Researcher: The target is an FAD-binding PCMH-type domain-containing protein from Candidatus Marsarchaeota group 2.

Target sequence: MEVNFRKLFKLRGLFNSKHMRPASFSVFRPLSLKEAVGVLSENDDAKVLAGGQSLIPMMKLRVFSPPKLVSLQRVKEIQPSISDEGNYISINSLTTYEDIAHNSDVRQKLPALAKAAGEVADQQIRNRGTIGGNVCHGDSAANLGVTLLALGATLVIEGVRGERKAGIDGFHTGPFSVALEHDEVVKRFEVPYDNSSKQTFMKISKTATTWPMASVAVNISVSGSTVAKARIALGVAGPTVLRAHRAEAYLEGKSLSADVVAKAAELAVDGLNPPSDIHADSEYRAHLLKVLTRRSLESLEV

Starting minibinder: MTKEDRRALLSYLIRMYRLFMSKGESPFDALSFFRIVLHAAQKYMSVPWLMYVHSRLYHAVMNGLDVEEVIRELMEE

Here is the predicted structure of the unmutated complex.
């Protein structure tokens, strides 16, 4: 599809017009999921601040319809909560990084998730950032999105037709996009665990700027001394968080010897095209992802 | 896409950020709004650049950095 230069010039005029006033917006703060979903369903131009997807085209921001924003902060059903349900841990969407990092059940049964939440910069940020916001922003550097992909989380989603469940696999559909309908809200995450699971999260950042370079989350279940199931998730590896399917398939049925681990790490980055920016090029990020994959597998002590 | 188009988008983000802060909204809510704008901009601007801008702003919010200053840095790149 060709870029329409006339539309780009109109957008430039909207942003830089000397007669254009700052855009205004209104924020709805519903108290229930039914109310939140109802407002979204009744207003095609409404968008969720803390966990939604955007479908509003830029050209519709040309001052004809101010955006309607829906804050989930007061929705009763999704307030912070972490509970062990026996086969999985249930985590409500507004649960903060700090809550996750320090919850005893998460630390014991989902240590990769606790580590990933705890590696956010400082406590004040961790007390404000939520698991719902982290996952639904869809940034490939997001610690919780990568880790939940490795852990095989299930999302519980509310819409006008009621509740549905969706696996985390395939939830991130592209840049800035998630598999939610316009009028759907993520309620909670159900994160499975078992005693055979060995898991970790590792991230490399530039020390001086904490700039994200690469991240990996690994979740391996074992039967005796061999891998029964493998999930390897890669962050900062593409436009979305990714699974390393070829490495996962290669590991199943094998012991984690040095040469098996080295081959899995090579397969994890084979054909990968990570982003290039002023901090790192694609080739260097792929190298870091290979190193992190190897180190993560080595650290599991299987 | 020109440097002027990029600066126009970034200028809009600064104005909206100031509006959010003046209303007492959190930087996390401003970031959600930035995501909405950047998603809509995909029809008209470089997707790799929009993703880079989002990552810079996400990083700024997650590390408690000065969001306006980061946007100004992006304007000079």

Modeller: Every structure and every effect on binding here is a computational prediction, not a measurement.

Researcher: Y58→F in the binder: keep or toss?

Modeller: Either; predicted binding is about the same, so the starting design remains our template. On helix 3, phenylalanine gives up tyrosine's hydrogen bond to target N134, still lies against D139 and A142, and adds H137. The hydroxyl seems dispensable while the ring stays.

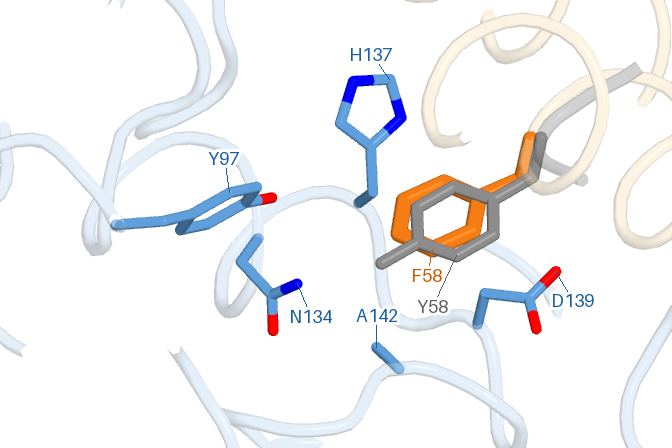
Binder Y58→F beside target N134, H137, D139 and A142, with the old side chain gray, the new one orange and target residues blue. These views use one predicted model apiece and draw its polar contacts as dashes; the text counts only contacts that most of the models share.

Researcher: Quick question: does D5→M make it bind better?

Modeller: No, modelled binding stays about the same. The helix 1 aspartate only grazes target L8 and R12, whereas methionine settles against L8 and L11. That added hydrophobic contact brings no evident benefit.

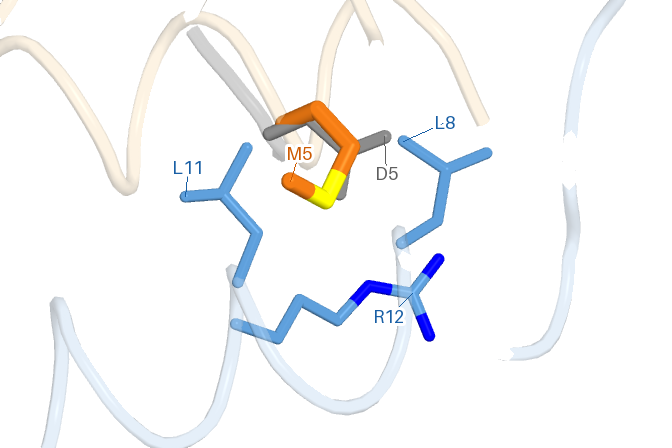
Binder D5→M with target L8, L11 and R12.

Researcher: Does I36→L strengthen binding?

Modeller: No, the prediction hardly moves. Both side chains rest against target K47 from helix 2, so this spot appears to accept either branching pattern.

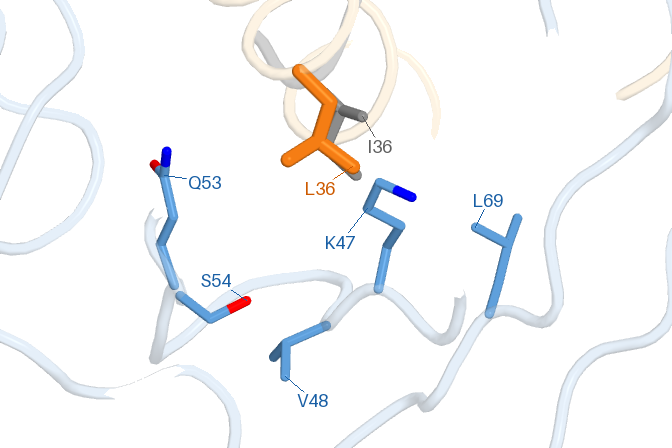
Binder I36→L with target K47, V48, Q53, S54 and L69.

Researcher: S55→D: keep or toss?

Modeller: Toss; predicted binding is far worse. The helix 3 serine hydrogen-bonds to target D139, while the aspartate version cannot be placed reliably on the target. Repulsion between neighbouring carboxylates is plausible, but there is no trustworthy structure to confirm it.

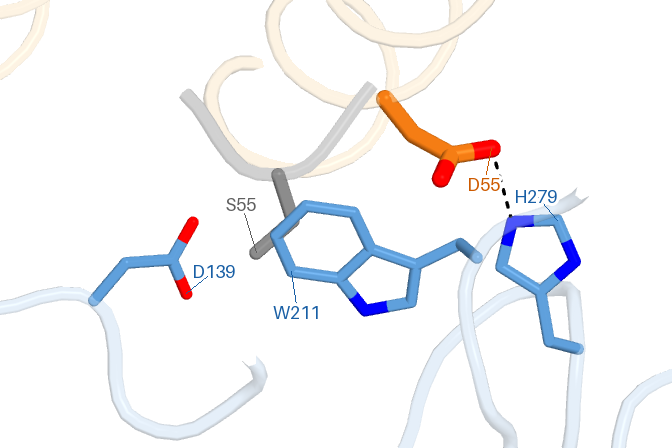
Binder S55→D with target D139, W211 and H279.

Researcher: Does H39→R/Y58→F make it bind better?

Modeller: No, computed binding is about level. On helix 2, histidine touches target L55 and F176 and hydrogen-bonds to S177; arginine retains only F176. Binder F58 behaves as before, and binder V37 gains contact with target F15. The template is unchanged.

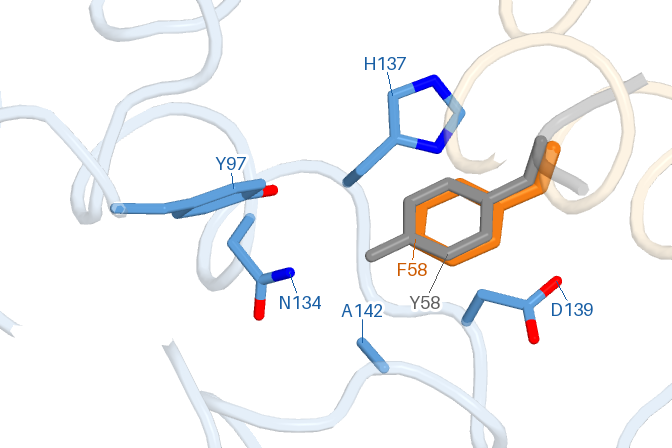
Binder Y58→F with target Y97, N134, H137, D139 and A142.

Researcher: Does R15→V/F28→A/L50→V strengthen binding?

Modeller: No, it is predicted to weaken. Binder V15, on helix 1, trades a hydrogen bond to the target F15 backbone for nonpolar contact with F15 and P22. Binder A28, on helix 2, loses the ring's contacts with target R128 and G129, while binder V50, on helix 3, still meets target F176. Losing the ring or the hydrogen bond could matter, but neither is tested alone.

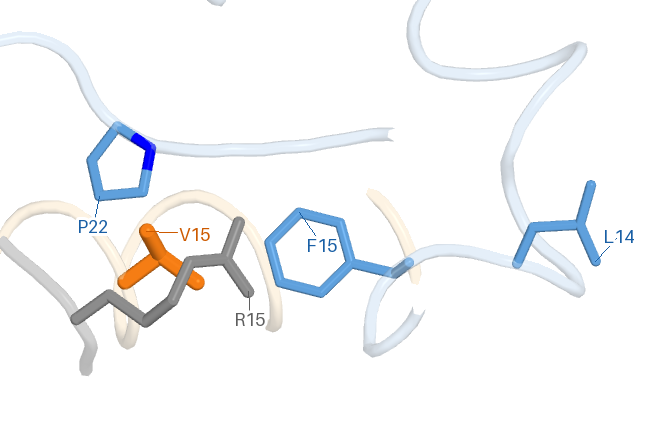
Binder R15→V with target L14, F15 and P22.

Researcher: L19→A/E25→L/V61→W: keep or toss?

Modeller: Keep; predicted binding improves, and this becomes the template. Binder A19, on helix 1, retains target F25 and adds P22. In the following loop, binder L25 exchanges a salt bridge with target R29 for hydrophobic contact with V27 and L49. On helix 3, valine scarcely reaches target I125, whereas tryptophan covers I125 and G129.

Burying more nonpolar surface may explain the gain. However, the binder also repositions, bringing its Y12 against target F64, so no single edit can take the credit.

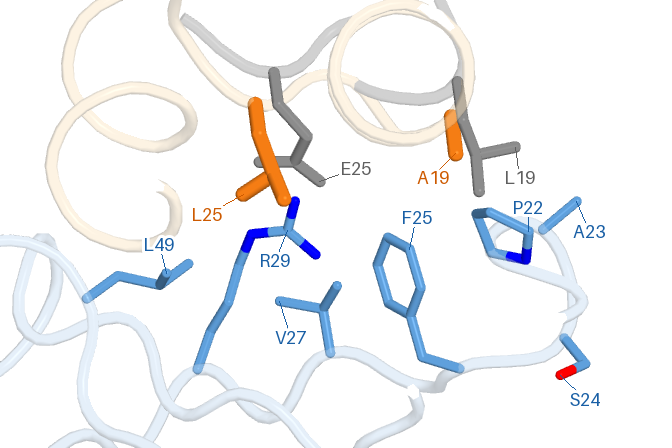
Binder L19→A/E25→L with target P22, F25, V27, R29 and L49.

Researcher: Quick question: does Q42→Y improve binding?

Modeller: No, it is expected to bind far worse. The helix 2 glutamine lies against target F176. Tyrosine touches both P175 and F176, but binder L38 and L50 lose F176, and binder F28 loses target H137. The bulky ring may disrupt a cluster that already fits closely.

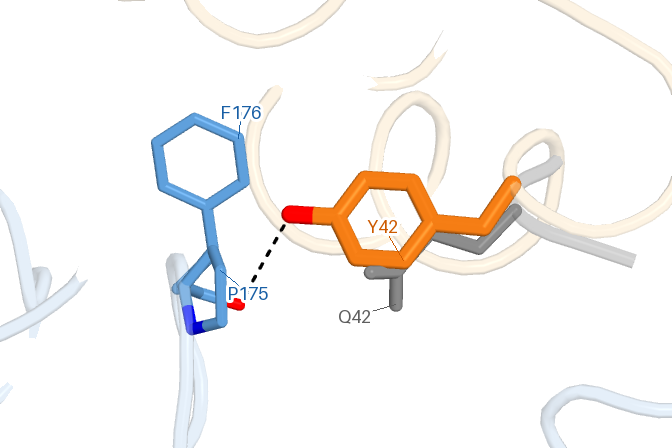
Binder Q42→Y with target P175 and F176.

Researcher: Does Y12→S/R15→V/K23→F strengthen binding?

Modeller: No, modelled binding gets weaker. These all sit on helix 1. Binder Y12 contacts target F15, M20 and F64 and hydrogen-bonds to the F64 backbone; serine merely brushes F9. Binder V15 loses the hydrogen bond to the target F15 backbone. Binder F23 meets target R21, P22 and F25 but cannot make lysine's bonds to the A23 and F25 backbone.

The binder also settles differently. Together, these changes suggest that the backbone hydrogen bonds and tyrosine ring help seat this helix.

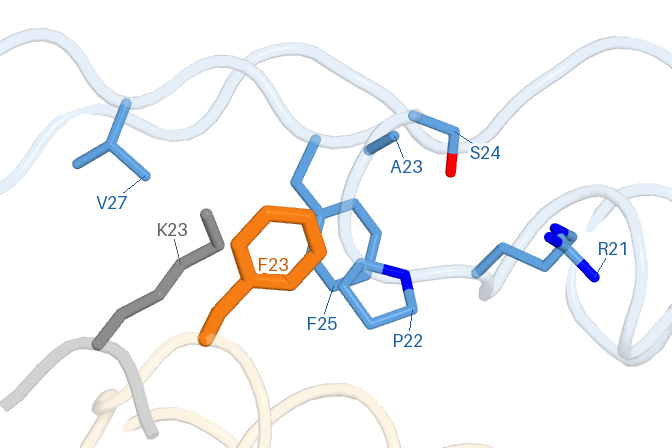
Binder K23→F with target R21, P22, A23 and F25.

Researcher: H39→R/A41→L: keep or toss?

Modeller: Keep; computed binding improves, and both helix 2 edits join the template. Binder R39 retains target F176, exchanges L55 for Q53, and hydrogen-bonds to S177 and the S54 backbone. At binder position 41, alanine hardly reaches target F64, while leucine nestles among L11, F15 and F64.

Filling that hydrophobic patch is an attractive explanation. Arginine brings no gain in the earlier pairing with Y58→F, so any benefit from it probably depends on its surroundings.

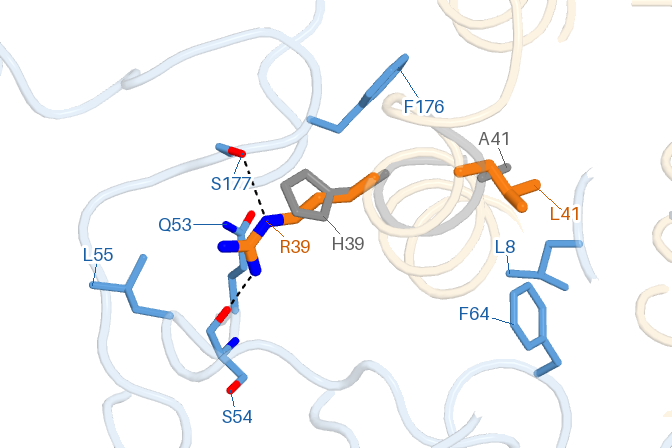
Binder H39→R/A41→L with target Q53, S54, F64, F176 and S177.

Researcher: Does L25→V make it bind better?

Modeller: No, it binds worse in the prediction. Valine still touches target V27 and L49 from the loop, but binder F28 loses target A50 and binder S32 loses target L49. Leucine's extra reach may help its neighbours sit properly, though the contacts at position 25 alone do not explain the drop.

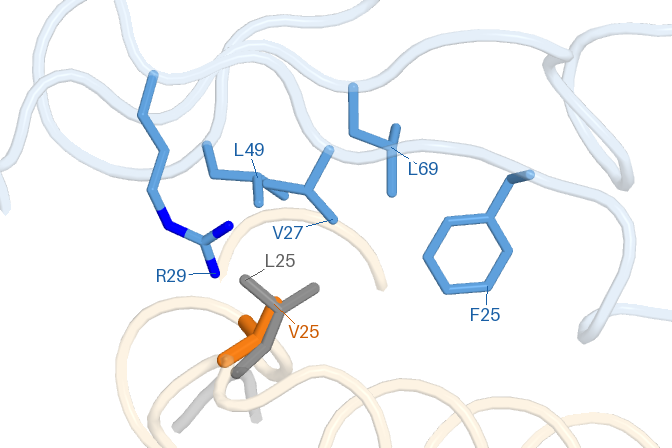
Binder L25→V with target F25, V27, L49 and L69.

Researcher: Does F28→H/R39→H strengthen binding?

Modeller: No, predicted binding weakens. Binder F28 lies against target A50, G133 and H137; the more polar histidine keeps only G133. Binder H39 still touches target F176 and S177 but lacks arginine's hydrogen bonds to S54 and S177. Both helix 2 sites give something up, and either could be responsible.

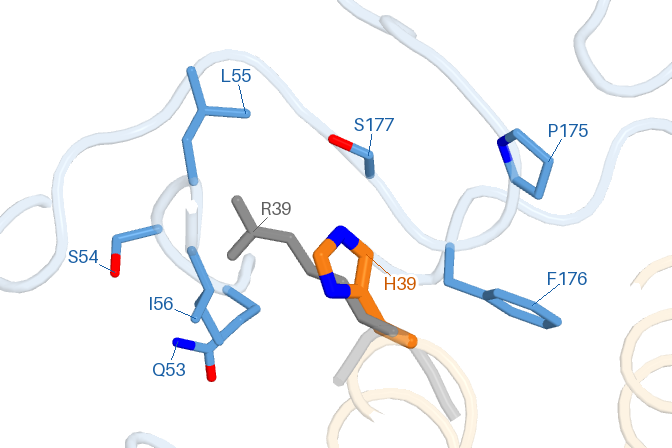
Binder R39→H with target Q53, S54, F176 and S177.

Researcher: E4→I/F20→Q: keep or toss?

Modeller: Toss; modelled binding worsens sharply. Early in helix 1, isoleucine meets target R12 and F15, where the template's glutamate only skims R12. Farther along, binder F20 fits among target F25, L49 and L69, while glutamine retains just F25. The binder moves, and its Y12 loses target F64. A polar amide probably suits that hydrophobic patch poorly, although the edits are not separated.

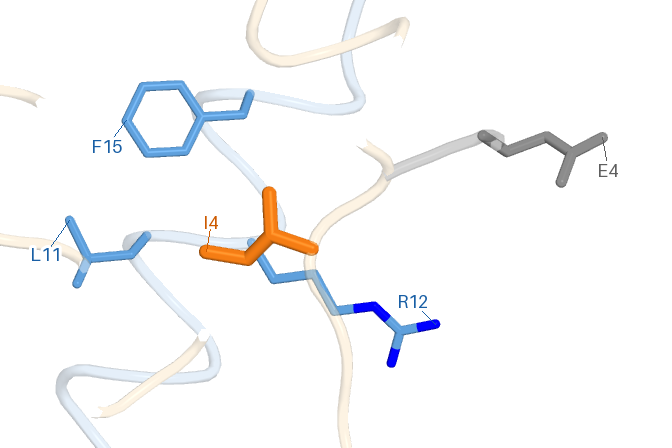
Binder E4→I with target L11, R12 and F15, the old binder superimposed on the new pose.

Researcher: Quick question: does M62→E improve binding?

Modeller: Yes, predicted binding goes up, and this becomes the template. The helix 3 methionine rests against target Y97, V120 and I125; glutamate has only glancing contact with V120, D122, I125 and K203. Binder H59 gains a hydrogen bond to target T210, while binder R35 and R39 lose theirs to target Q53 and S177, respectively. Attraction to target K203 is possible, but the contacts offer no clear explanation.

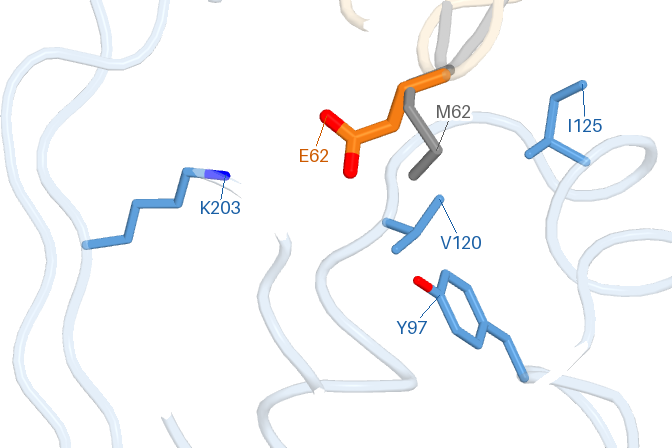
Binder M62→E with target Y97, V120, I125 and K203.

Researcher: Does K43→Q/R56→K strengthen binding?

Modeller: No, computed binding gets much weaker. Neither side chain at binder loop position 43 consistently reaches the target, and binder K56, on helix 3, touches target W211 as arginine does. Those contacts explain little. Elsewhere, binder H54 and S55 lose their hydrogen bonds to target D139, and binder Q42 loses target F176, so the damage may be indirect.

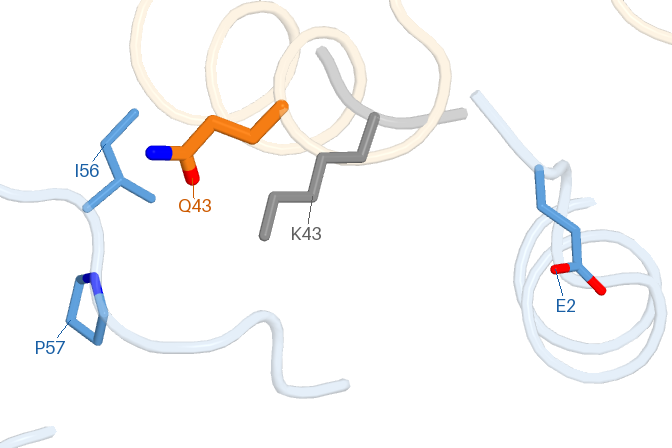
Binder K43→Q with target E2, I56 and P57.

Researcher: F33→S/A40→E/Y58→S: keep or toss?

Modeller: Toss; predicted binding falls steeply. On helix 2, binder S33 loses the ring's contact with target P66, and binder E40 gives up target M59, only grazing M58. Binder S58 hydrogen-bonds to target H137 but loses N134, D139 and A142. Since phenylalanine is tolerated there, the ring may be what counts. Removing the other ring or putting charge beside methionines could also contribute.

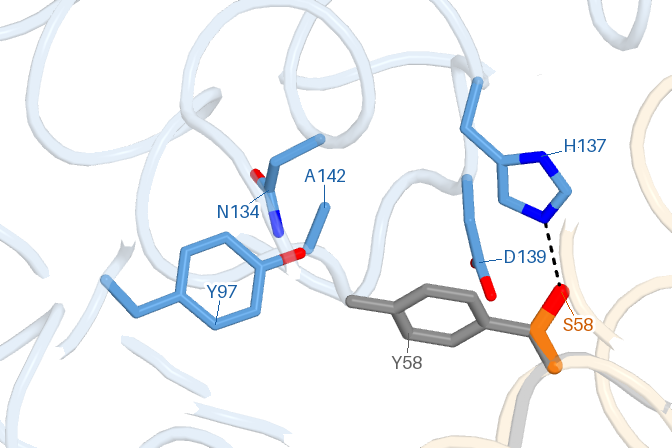
Binder Y58→S with target N134, H137, D139 and A142.

Researcher: Which design comes out best overall?

Modeller: The one carrying L19→A/E25→L/H39→R/A41→L/V61→W/M62→E. It is predicted to bind far better than the start, with a confidently modelled interface.

Final sequence: MTKEDRRALLSYLIRMYRAFMSKGLSPFDALSFFRIVLRALQKYMSVPWLMYVHSRLYHAWENGLDVEEVIRELMEE

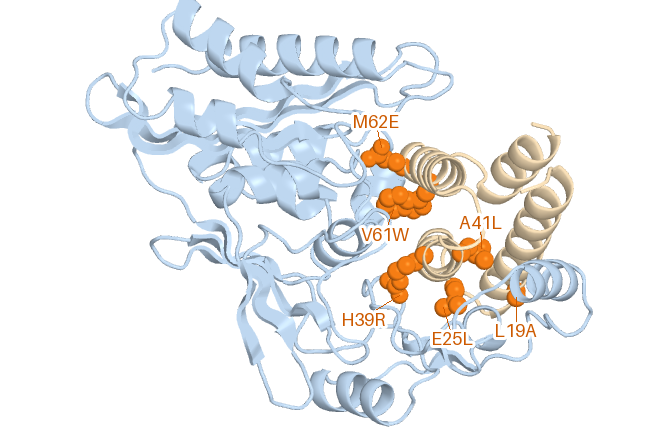
The whole final complex, with the target pale blue, the binder pale orange and side chains that differ from the start as orange spheres.

Researcher: What does this target want from a binder?

Modeller: The predictions favor hydrophobic coverage supported by well-placed hydrogen bonds, though much of the evidence comes from combined edits. On helix 1 and its loop, that means aromatic F20 and a full-length leucine at 25 against the target's F25, V27, L49 and L69 patch. Binder Y12, R15 and K23 supply hydrogen bonds to the target backbone.

On helix 2, they favor binder F28 by target H137, hydrophobic L41 by target F15 and F64, and a long hydrogen-bond donor, R39, by target S54. Binder L38, Q42 and L50 gather around target F176.

On helix 3, they favor binder H54 and S55 as partners for target D139, an aromatic ring at 58, tryptophan at 61 over target I125, and glutamate rather than methionine at 62.

The clearest things to avoid in the binder are aspartate at 55, tyrosine at 42 and valine at 25. The predictions also disfavor combinations that replace interface rings with small or polar side chains, as well as the seemingly conservative K43→Q/R56→K.